# Designing an antibody Fv against a Peptoniphilus FeS cluster biogenesis domain-containing protein

Our target has this sequence: MRIDSLALKYLHENSIDYIVIKSTMDIQFLGCACGGGTEAKIVPVVEEGRGEFKDSSKFILEVIDNINVYIGKSILNNLDDNSEVSVESKFFKKKLVVKNFKSEVLNKI

Our starting Fv, numbered sequentially along each chain, is: VH: EVQLVESGGGLVKPGGSLKLSCAASGFTFSNRRMSWVRQTPEKRLEWVAMINSDGSEKYYPDSVKGRFTISRDNAKNTLYLQMSSLRSEDTAMYYCARGYFGLPNDYWGQGTLVTVSA VL: DIQMTQSPASQSASLGESVTITCLASQTVGLKIAWYQQKPGKSPQLLIYAAKALQDGVPSRFSGSGSGTKFSFKISSLQAEDFVSYYCQQTSPRSYTFGGGTKLEIK

Backbone model:
Amino acid sequence: MRIDSLALKYLHENSIDYIVIKSTMDIQFLGCACGGGTEAKIVPVVEEGRGEFKDSSKFILEVIDNINVYIGKSILNNLDDNSEVSVESKFFKKKLVVKNFKSEVLNKI
Amino acid sequence: EVQLVESGGGLVKPGGSLKLSCAASGFTFSNRRMSWVRQTPEKRLEWVAMINSDGSEKYYPDSVKGRFTISRDNAKNTLYLQMSSLRSEDTAMYYCARGYFGLPNDYWGQGTLVTVSA
Amino acid sequence: DIQMTQSPASQSASLGESVTITCLASQTVGLKIAWYQQKPGKSPQLLIYAAKALQDGVPSRFSGSGSGTKFSFKISSLQAEDFVSYYCQQTSPRSYTFGGGTKLEIK
Repeated sequence: MRIDSLALKYLHENSIDYIVIKSTMDIQFLGCACGGGTEAKIVPVVEEGRGEFKDSSKFILEVIDNINVYIGKSILNNLDDNSEVSVESKFFKKKLVVKNFKSEVLNKI
Repeated sequence: EVQLVESGGGLVKPGGSLKLSCAASGFTFSNRRMSWVRQTPEKRLEWVAMINSDGSEKYYPDSVKGRFTISRDNAKNTLYLQMSSLRSEDTAMYYCARGYFGLPNDYWGQGTLVTVSA
Repeated sequence: DIQMTQSPASQSASLGESVTITCLASQTVGLKIAWYQQKPGKSPQLLIYAAKALQDGVPSRFSGSGSGTKFSFKISSLQAEDFVSYYCQQTSPRSYTFGGGTKLEIK
């Protein structure tokens, strides 16, 4: 896993000591003229923190460019060495995201 | 449960070739960085090849570069090491090892012995 | 390639004592250091990664420290099963280099 230069600059400028990568469910409605469907998939969420991350038993630690990156054990199969932490700007707000995350499509339920 | 099972070792003469295989099960092989690591009779551990999850990047130390080729077949969950121009110093136990995309080898197979002797 | 110099090559100690093993990297590796235990006739087992993080199931008597080029691995309150071999490894993305190993022997 990598951190891109813009994300690294963002982390340093905001004095962020660690990041946490975990998952959430994203539900999308697939529109079509024949009737839409629903698609549920697992997407990454990046949280930021300062100081010490104390509740780490469900996470592994990867140190990238001197940033502590805590990765949820449940999503290790959704990541590989080409996955990358980057930053997006929306509505004058910056948000950390993960590129090249291998999302699972959870049909039904 | 995770399993890595190496095969293809044996006795070979100097200048010969061998192809090692590693059968993987119990995890998503296609998401993992894989490595071959050897242990010499003197008990030194030497990394000899590394391949990323999709096989697009391969890395070798200078000691084996040009002689060894790592490859993978993600459809068959199998890792390979093609060894050529073998030398006596290549005599070792060869381990298949799994990485956690950017982490060190968290699981190792039991190894396959390669002996290079006249 | 990054060279790893591990010391000592062998160490004697008694049950209940503490030992420290050192690895020096030929250039900075940040915190990208792992420590392995190898029992006779077995493959290496990961104990510590990211210089100080314990692998799941590893007893807390094992610890790691250091950054940059100098790293230490400590075993506190030695148990009988700890008198085996230990290796450090640098884990840079493009190369994995091992230290020469340390054999720990009971006094």

All the structures we discuss are computed, and each effect comes from comparing predicted interfaces rather than from measurement.

## Heavy-chain CDR-H3

With heavy-chain F101R+G102K in place, the binder is predicted to underperform the starting design, our first template. F101 lies against target M1, E62, I71, L79, D80 and D81, while G102 just grazes E62. Positive charges might seem to suit those acids, but the mutant cannot be placed reliably. Two long side chains may crowd the loop, though we cannot separate their effects.

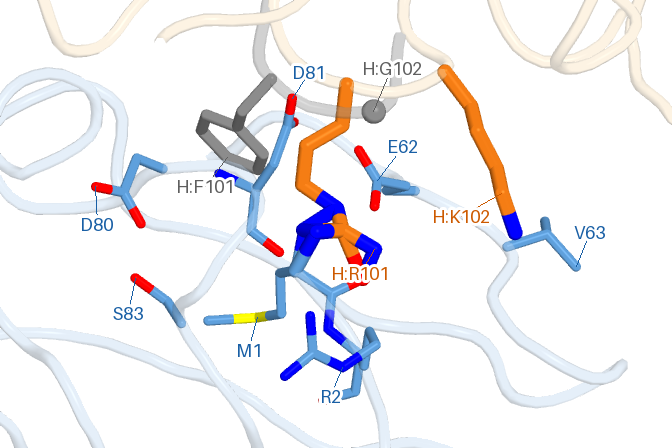
Heavy-chain F101R+G102K near target M1, E62, D80 and D81, with old side chains gray, new ones orange and target residues blue. Dashes in these pictures mark polar contacts in a single prediction; the text follows the consensus of the predictions, so the two can differ.

Our model suggests that heavy-chain F101G hinders recognition of the target. Glycine gives up the whole ring, and the binding mode becomes uncertain. In this template, the ring's contact with target I71, L79 and their neighbors may help hold the binder in position, so we keep it.

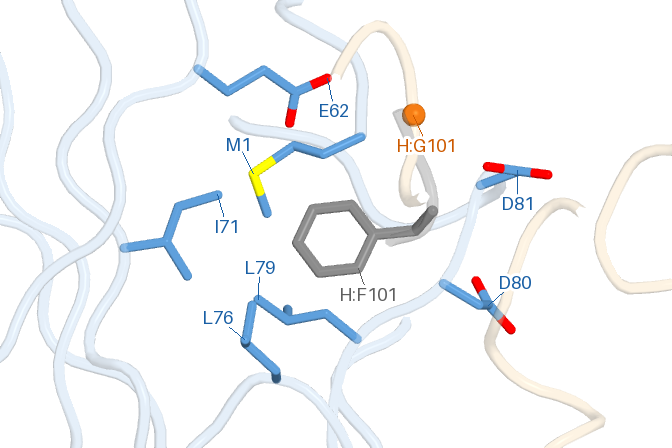
Heavy-chain F101G with target M1, E62, I71, L79 and D81.

## Heavy-chain CDR-H1 and CDR-H2

Against the template, heavy-chain T28I+N31R is predicted to be stronger. Isoleucine rests on target N77, in a helix, as threonine does, but offers more nonpolar surface. R31 keeps the asparagine's hydrogen bond to the N77 backbone and trades the one to target K102 for packing against both residues. Closer coverage of N77 may explain the gain, though neither mutation can take the credit alone. The pair becomes our template.

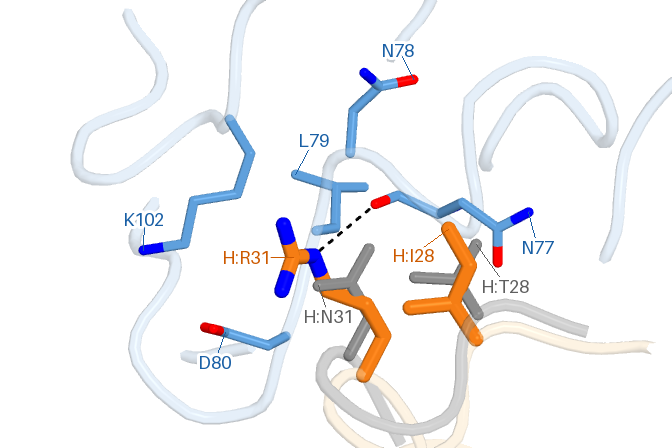
Heavy-chain T28I+N31R with target N77, N78 and K102.

With heavy-chain N52R added, the binder is expected to outperform the template. The asparagine simply leans on target D81, in a loop. Arginine keeps that contact and adds a hydrogen bond to the D81 backbone. It also comes close to the like charge of target R2, but the new bond seems to outweigh any repulsion. We carry it forward.

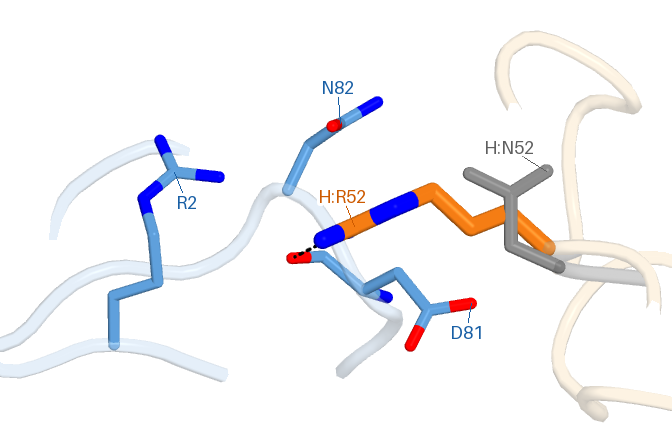
Heavy-chain N52R with target R2, D81 and N82.

Our model suggests that heavy-chain S53F plus light-chain K32R greatly hinders recognition. In the template, S53 hydrogen-bonds to target D81 through both backbone and side chain, and K32 bonds to the backbone of target V63. The mutant has no dependable placement. A bulky ring without a hydroxyl is a plausible problem beside D81, but the arginine could contribute too, and we keep neither.

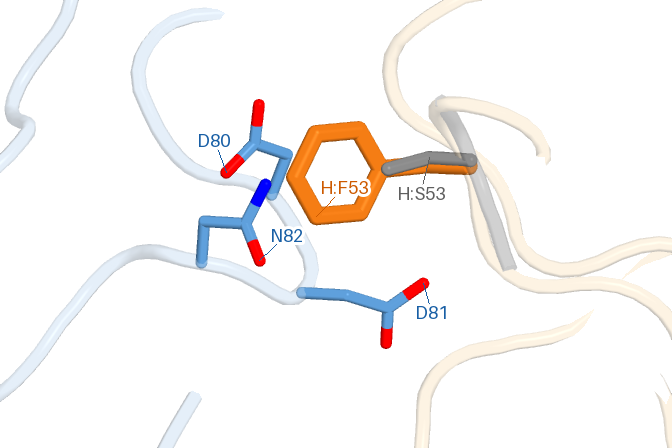
Heavy-chain S53F, laid onto the earlier design's pose, with target D80, D81 and N82.

## Around target E62 and D81

Heavy-chain G102N and the template come out equivalent in the prediction. The backbone hydrogen bond from position 102 to target E62 survives, and the new amide adds another to the same residue. Meanwhile, light-chain K32 loses its bond to the target V63 backbone. Gain and loss may cancel, and we stay with glycine.

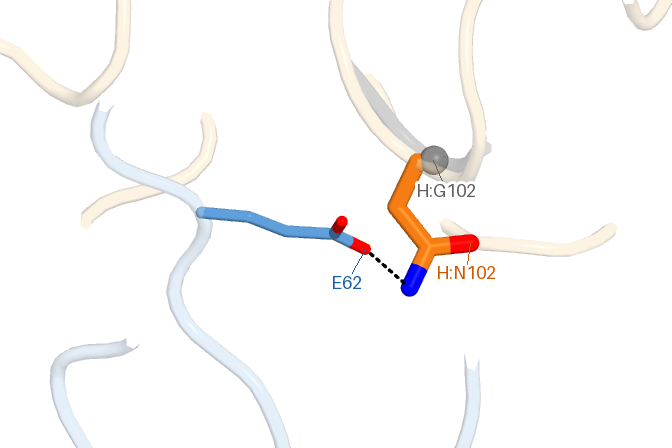
Heavy-chain G102N beside target E62.

With heavy-chain S53T in place, the binder is predicted to fall far below the template. Threonine retains the hydroxyl that serine offers to target D81 and adds only a methyl group, yet the model cannot settle on an arrangement. Perhaps the branch fits poorly in this template, but the contacts do not explain so large a drop. Serine stays.

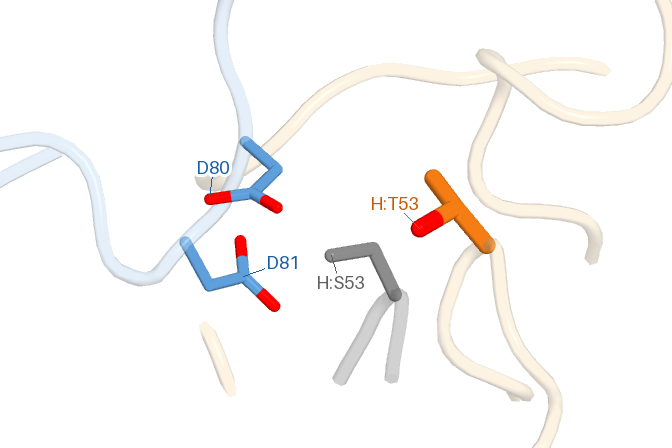
Heavy-chain S53T with target D80 and D81.

## The light-chain framework

Our model suggests that light-chain Y49F severely impairs recognition. This framework tyrosine lies against target L61, on a strand, and without its hydroxyl the complex is poorly defined. In the starting design, Y49 also hydrogen-bonds to the L61 backbone. That bond is not evident in the current template, so a polar role for the hydroxyl is only an inference. We keep tyrosine.

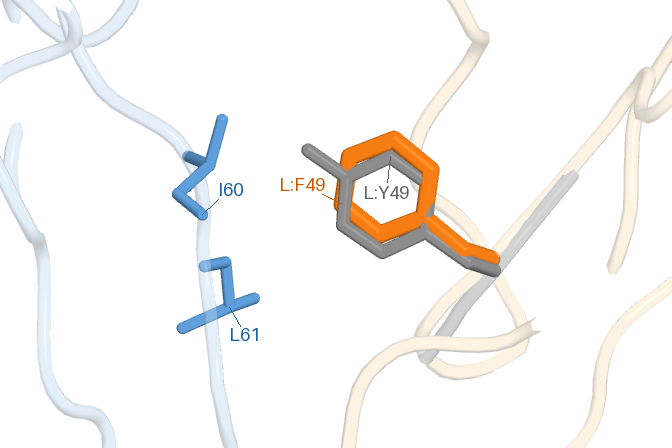
Light-chain Y49F, laid onto the earlier design's pose, with target I60 and L61.

## Heavy-chain positions 101, 28 and 33

Against the current template, heavy-chain F101G is predicted to be stronger. The ring's broad contact shrinks to a light brush with target E62 and D81. Heavy-chain Y100 also loses a hydrogen bond to the target L76 backbone, and light-chain K32 loses its bond to V63. These losses do not explain a gain.

So why does the same mutation hurt earlier? The template has since acquired heavy-chain T28I+N31R+N52R, which may anchor the binder well enough to make the ring dispensable. G101 joins the template.

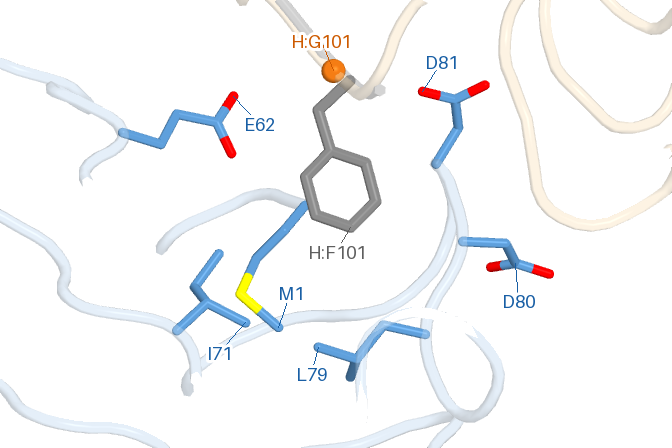
Heavy-chain F101G with target M1, E62, I71, L79, D80 and D81.

With heavy-chain I28V in place, the binder is expected to underperform the template. Valine still touches target N77, but it is a carbon shorter and probably covers that residue less well. Isoleucine remains.

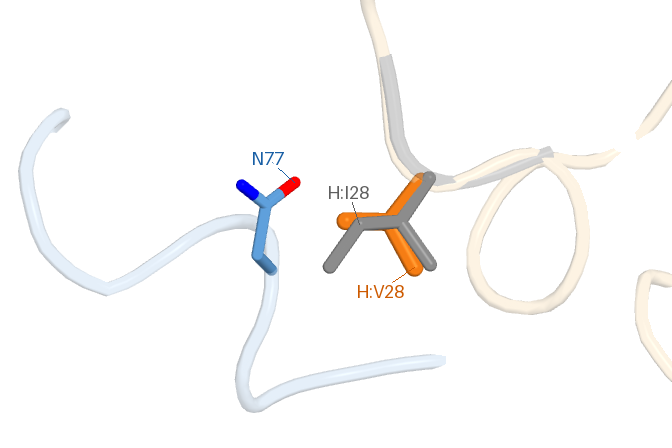
Heavy-chain I28V beside target N77.

Our model suggests that heavy-chain R33F sharply hinders recognition. R33 forms a salt bridge with target D81, and the mutant has no reliable docking position. Phenylalanine offers a carboxylate neither an opposite charge nor a hydrogen-bond donor, which likely accounts for the loss. We retain arginine.

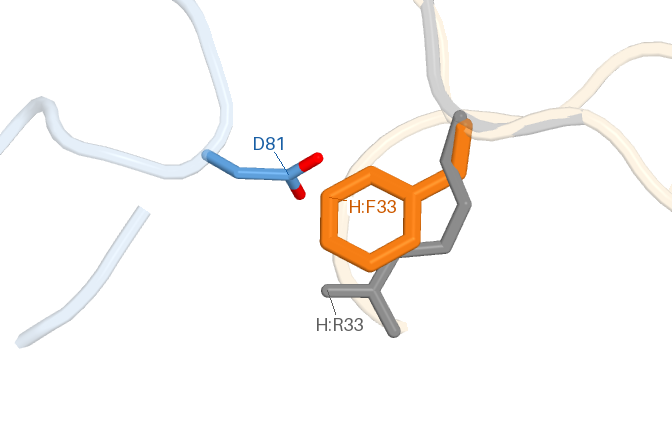
Heavy-chain R33F, laid onto the earlier design's pose, beside target D81.

## Around target I60 and L61

Compared with the template, light-chain Y49L is predicted to be much weaker. Leucine could in principle replace the tyrosine's nonpolar contact with target L61, but the binder's position becomes uncertain. Both leucine and phenylalanine lack the hydroxyl, so we infer that hydrophobicity alone is insufficient here, and tyrosine stays.

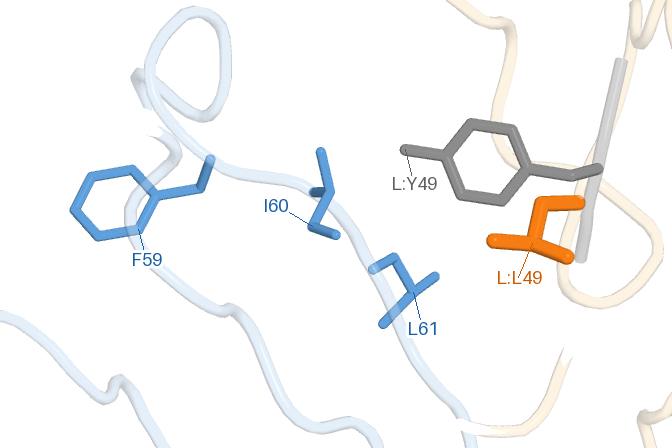
Light-chain Y49L with target F59, I60 and L61.

With heavy-chain I28L+Y100L in place, the binder is predicted to trail the template. L28 still meets target N77. Y100 spans target I60 and L76, bridging strand and helix, whereas L100 reaches only I60. Losing that bridge is a plausible cause, although the altered branching at position 28 may matter too. We discard the pair.

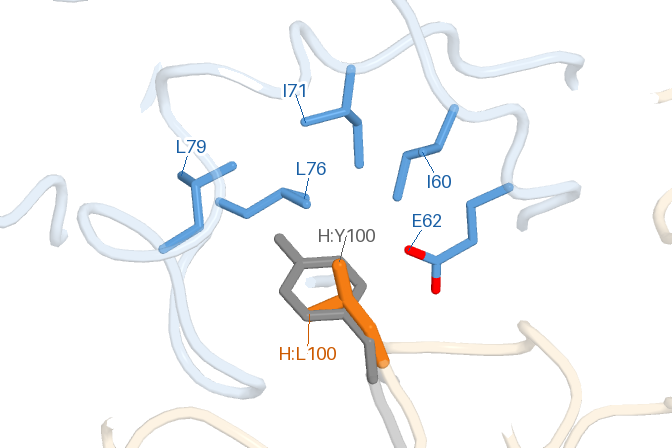
Heavy-chain Y100L with target I60, E62, I71 and L76.

## Heavy-chain CDR-H2 and CDR-H3

Our model suggests that heavy-chain S53T, on the present template, enhances recognition. Threonine preserves serine's hydrogen bonds to target D81, adds one to the D81 backbone, and nestles against D80 and D81. Elsewhere, heavy-chain Y100 regains its bond to the target L76 backbone, while heavy-chain R52 gives up one to target N82.

The only difference from the earlier S53T mutant is heavy-chain F101G. Since F101 also touched D80 and D81, its removal may let this target loop accommodate the methyl group. We adopt T53.

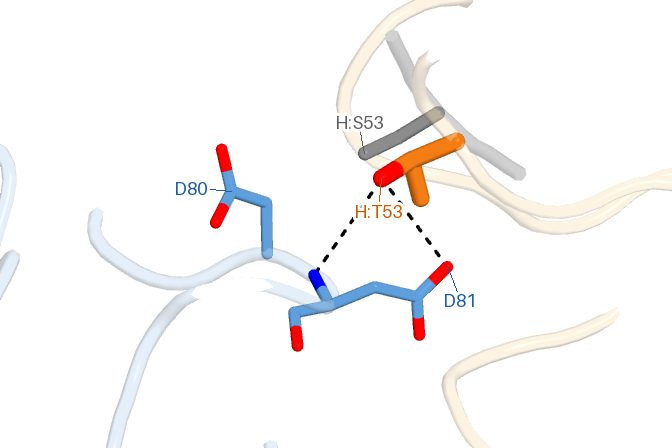
Heavy-chain S53T beside target D80 and D81.

Set against the template, heavy-chain G101P+L103F is expected to be far weaker. G101 only skims target E62 and D81, while L103 rests against I60 and E62. The mutant yields no trustworthy complex. Proline restricts the backbone and phenylalanine needs more room, so either could disturb CDR-H3. Neither goes forward.

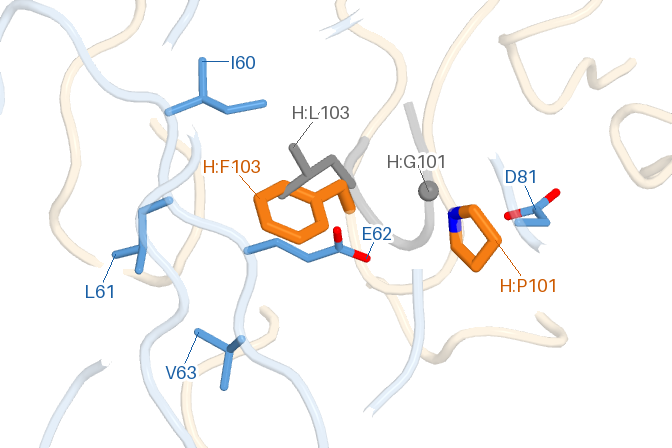
Heavy-chain G101P+L103F, laid onto the earlier design's pose, with target I60, E62 and D81.

With heavy-chain G102R in place, the binder is predicted to do much worse than the template. Glycine hydrogen-bonds to target E62 through its backbone. Arginine could in theory pair with that acid, yet the model finds no consistent fit. Asparagine is tolerated here and the lysine-containing pair is not, suggesting that a long, positive side chain is hard to accommodate. We keep glycine.

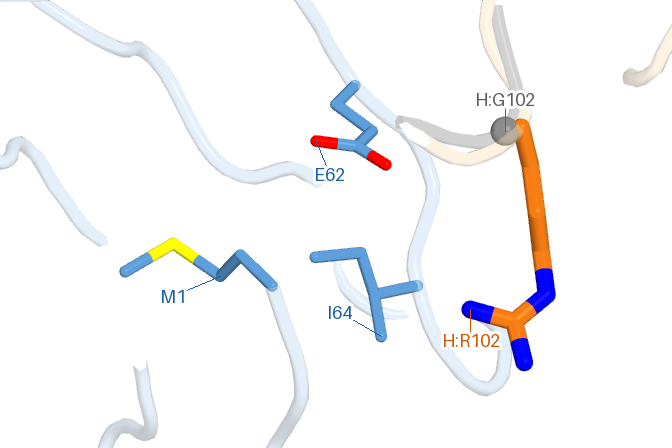
Heavy-chain G102R with target M1, E62 and I64.

## The light-chain loops and their neighbors

Our model suggests that light-chain A53P improves recognition. This CDR-L2 alanine has no consistent contact with the target, and proline only just reaches target L61. So small a contact hardly explains the gain. Proline may instead stiffen the loop near light-chain Y49 and A50, which both lie against L61. It enters the template.

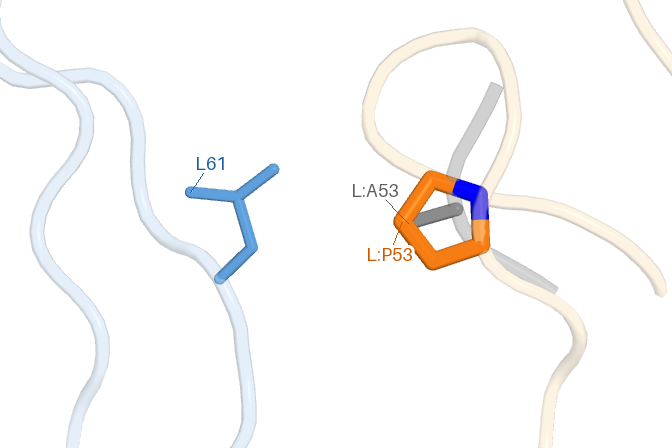
Light-chain A53P beside target L61.

Heavy-chain G102N plus light-chain R94N is predicted to be equivalent to the template. N102 keeps the backbone bond to target E62, this time without a side-chain bond. Position 94, in CDR-L3, makes no lasting target contact as either residue. The bond from light-chain K32 to the target V63 backbone, which the template has regained, disappears as it does with G102N alone. We leave the template unchanged.

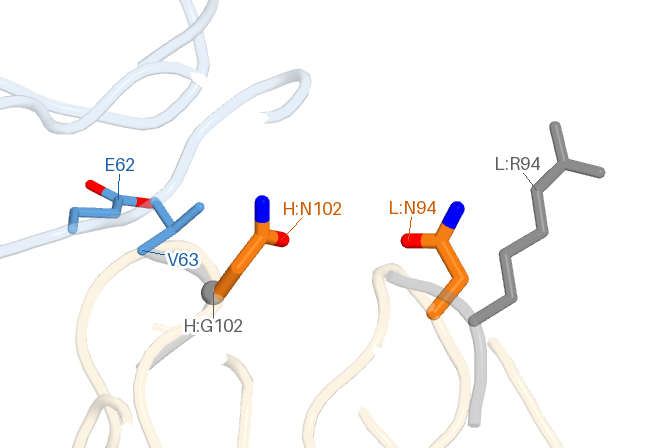
Heavy-chain G102N and light-chain R94N with target E62 and V63.

## The whole interface

Our best design combines heavy-chain T28I+N31R+N52R+S53T+F101G with light-chain A53P. Its interface is modelled with confidence, and it is predicted to bind far better than the starting design.

Its sequence is: VH: EVQLVESGGGLVKPGGSLKLSCAASGFIFSRRRMSWVRQTPEKRLEWVAMIRTDGSEKYYPDSVKGRFTISRDNAKNTLYLQMSSLRSEDTAMYYCARGYGGLPNDYWGQGTLVTVSA VL: DIQMTQSPASQSASLGESVTITCLASQTVGLKIAWYQQKPGKSPQLLIYAAKPLQDGVPSRFSGSGSGTKFSFKISSLQAEDFVSYYCQQTSPRSYTFGGGTKLEIK

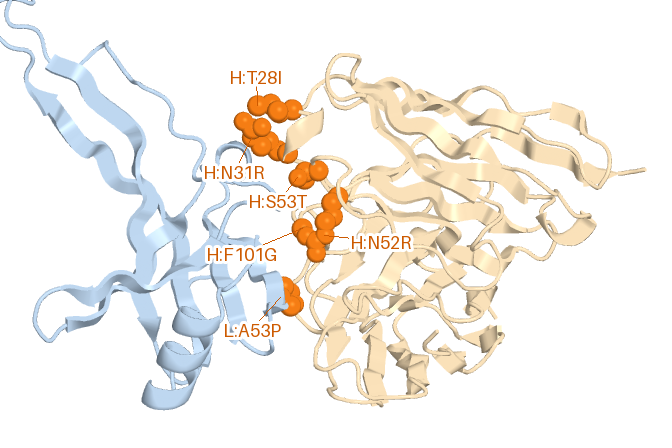
The final complex, with the target pale blue, the binder pale orange and side chains that differ from the start as orange spheres.

So what does this target want? Around target D81, the predictions favor positive and hydrogen-bonding side chains: heavy-chain R33 for the salt bridge, R52 alongside it, and a small hydroxyl-bearing residue at 53, with D54 bonding to target N82. Threonine is preferred at 53 once position 101 is glycine.

At the target helix, they favor heavy-chain I28 with R31 against N77, and isoleucine over the shorter valine. Heavy-chain Y100 supplies the reach to span target I60 and L76.

Along the target strand, they favor tyrosine at light-chain 49, which both touches L61 and bonds to its backbone in the final model, with A50 and P53 nearby. Light-chain L31 and K32 meet target V63, and light-chain D56 pairs with target K73. Facing target E62, heavy-chain 102 suits a small residue that bonds through its backbone, next to L103.

The predictions discourage phenylalanine at heavy-chain 33, purely nonpolar replacements for light-chain Y49, and long positive side chains at heavy-chain 102, even with an acid close by. They also favor judging each mutation in context: heavy-chain F101G is predicted to help only after the changes in CDR-H1 and CDR-H2, and S53T only after F101G.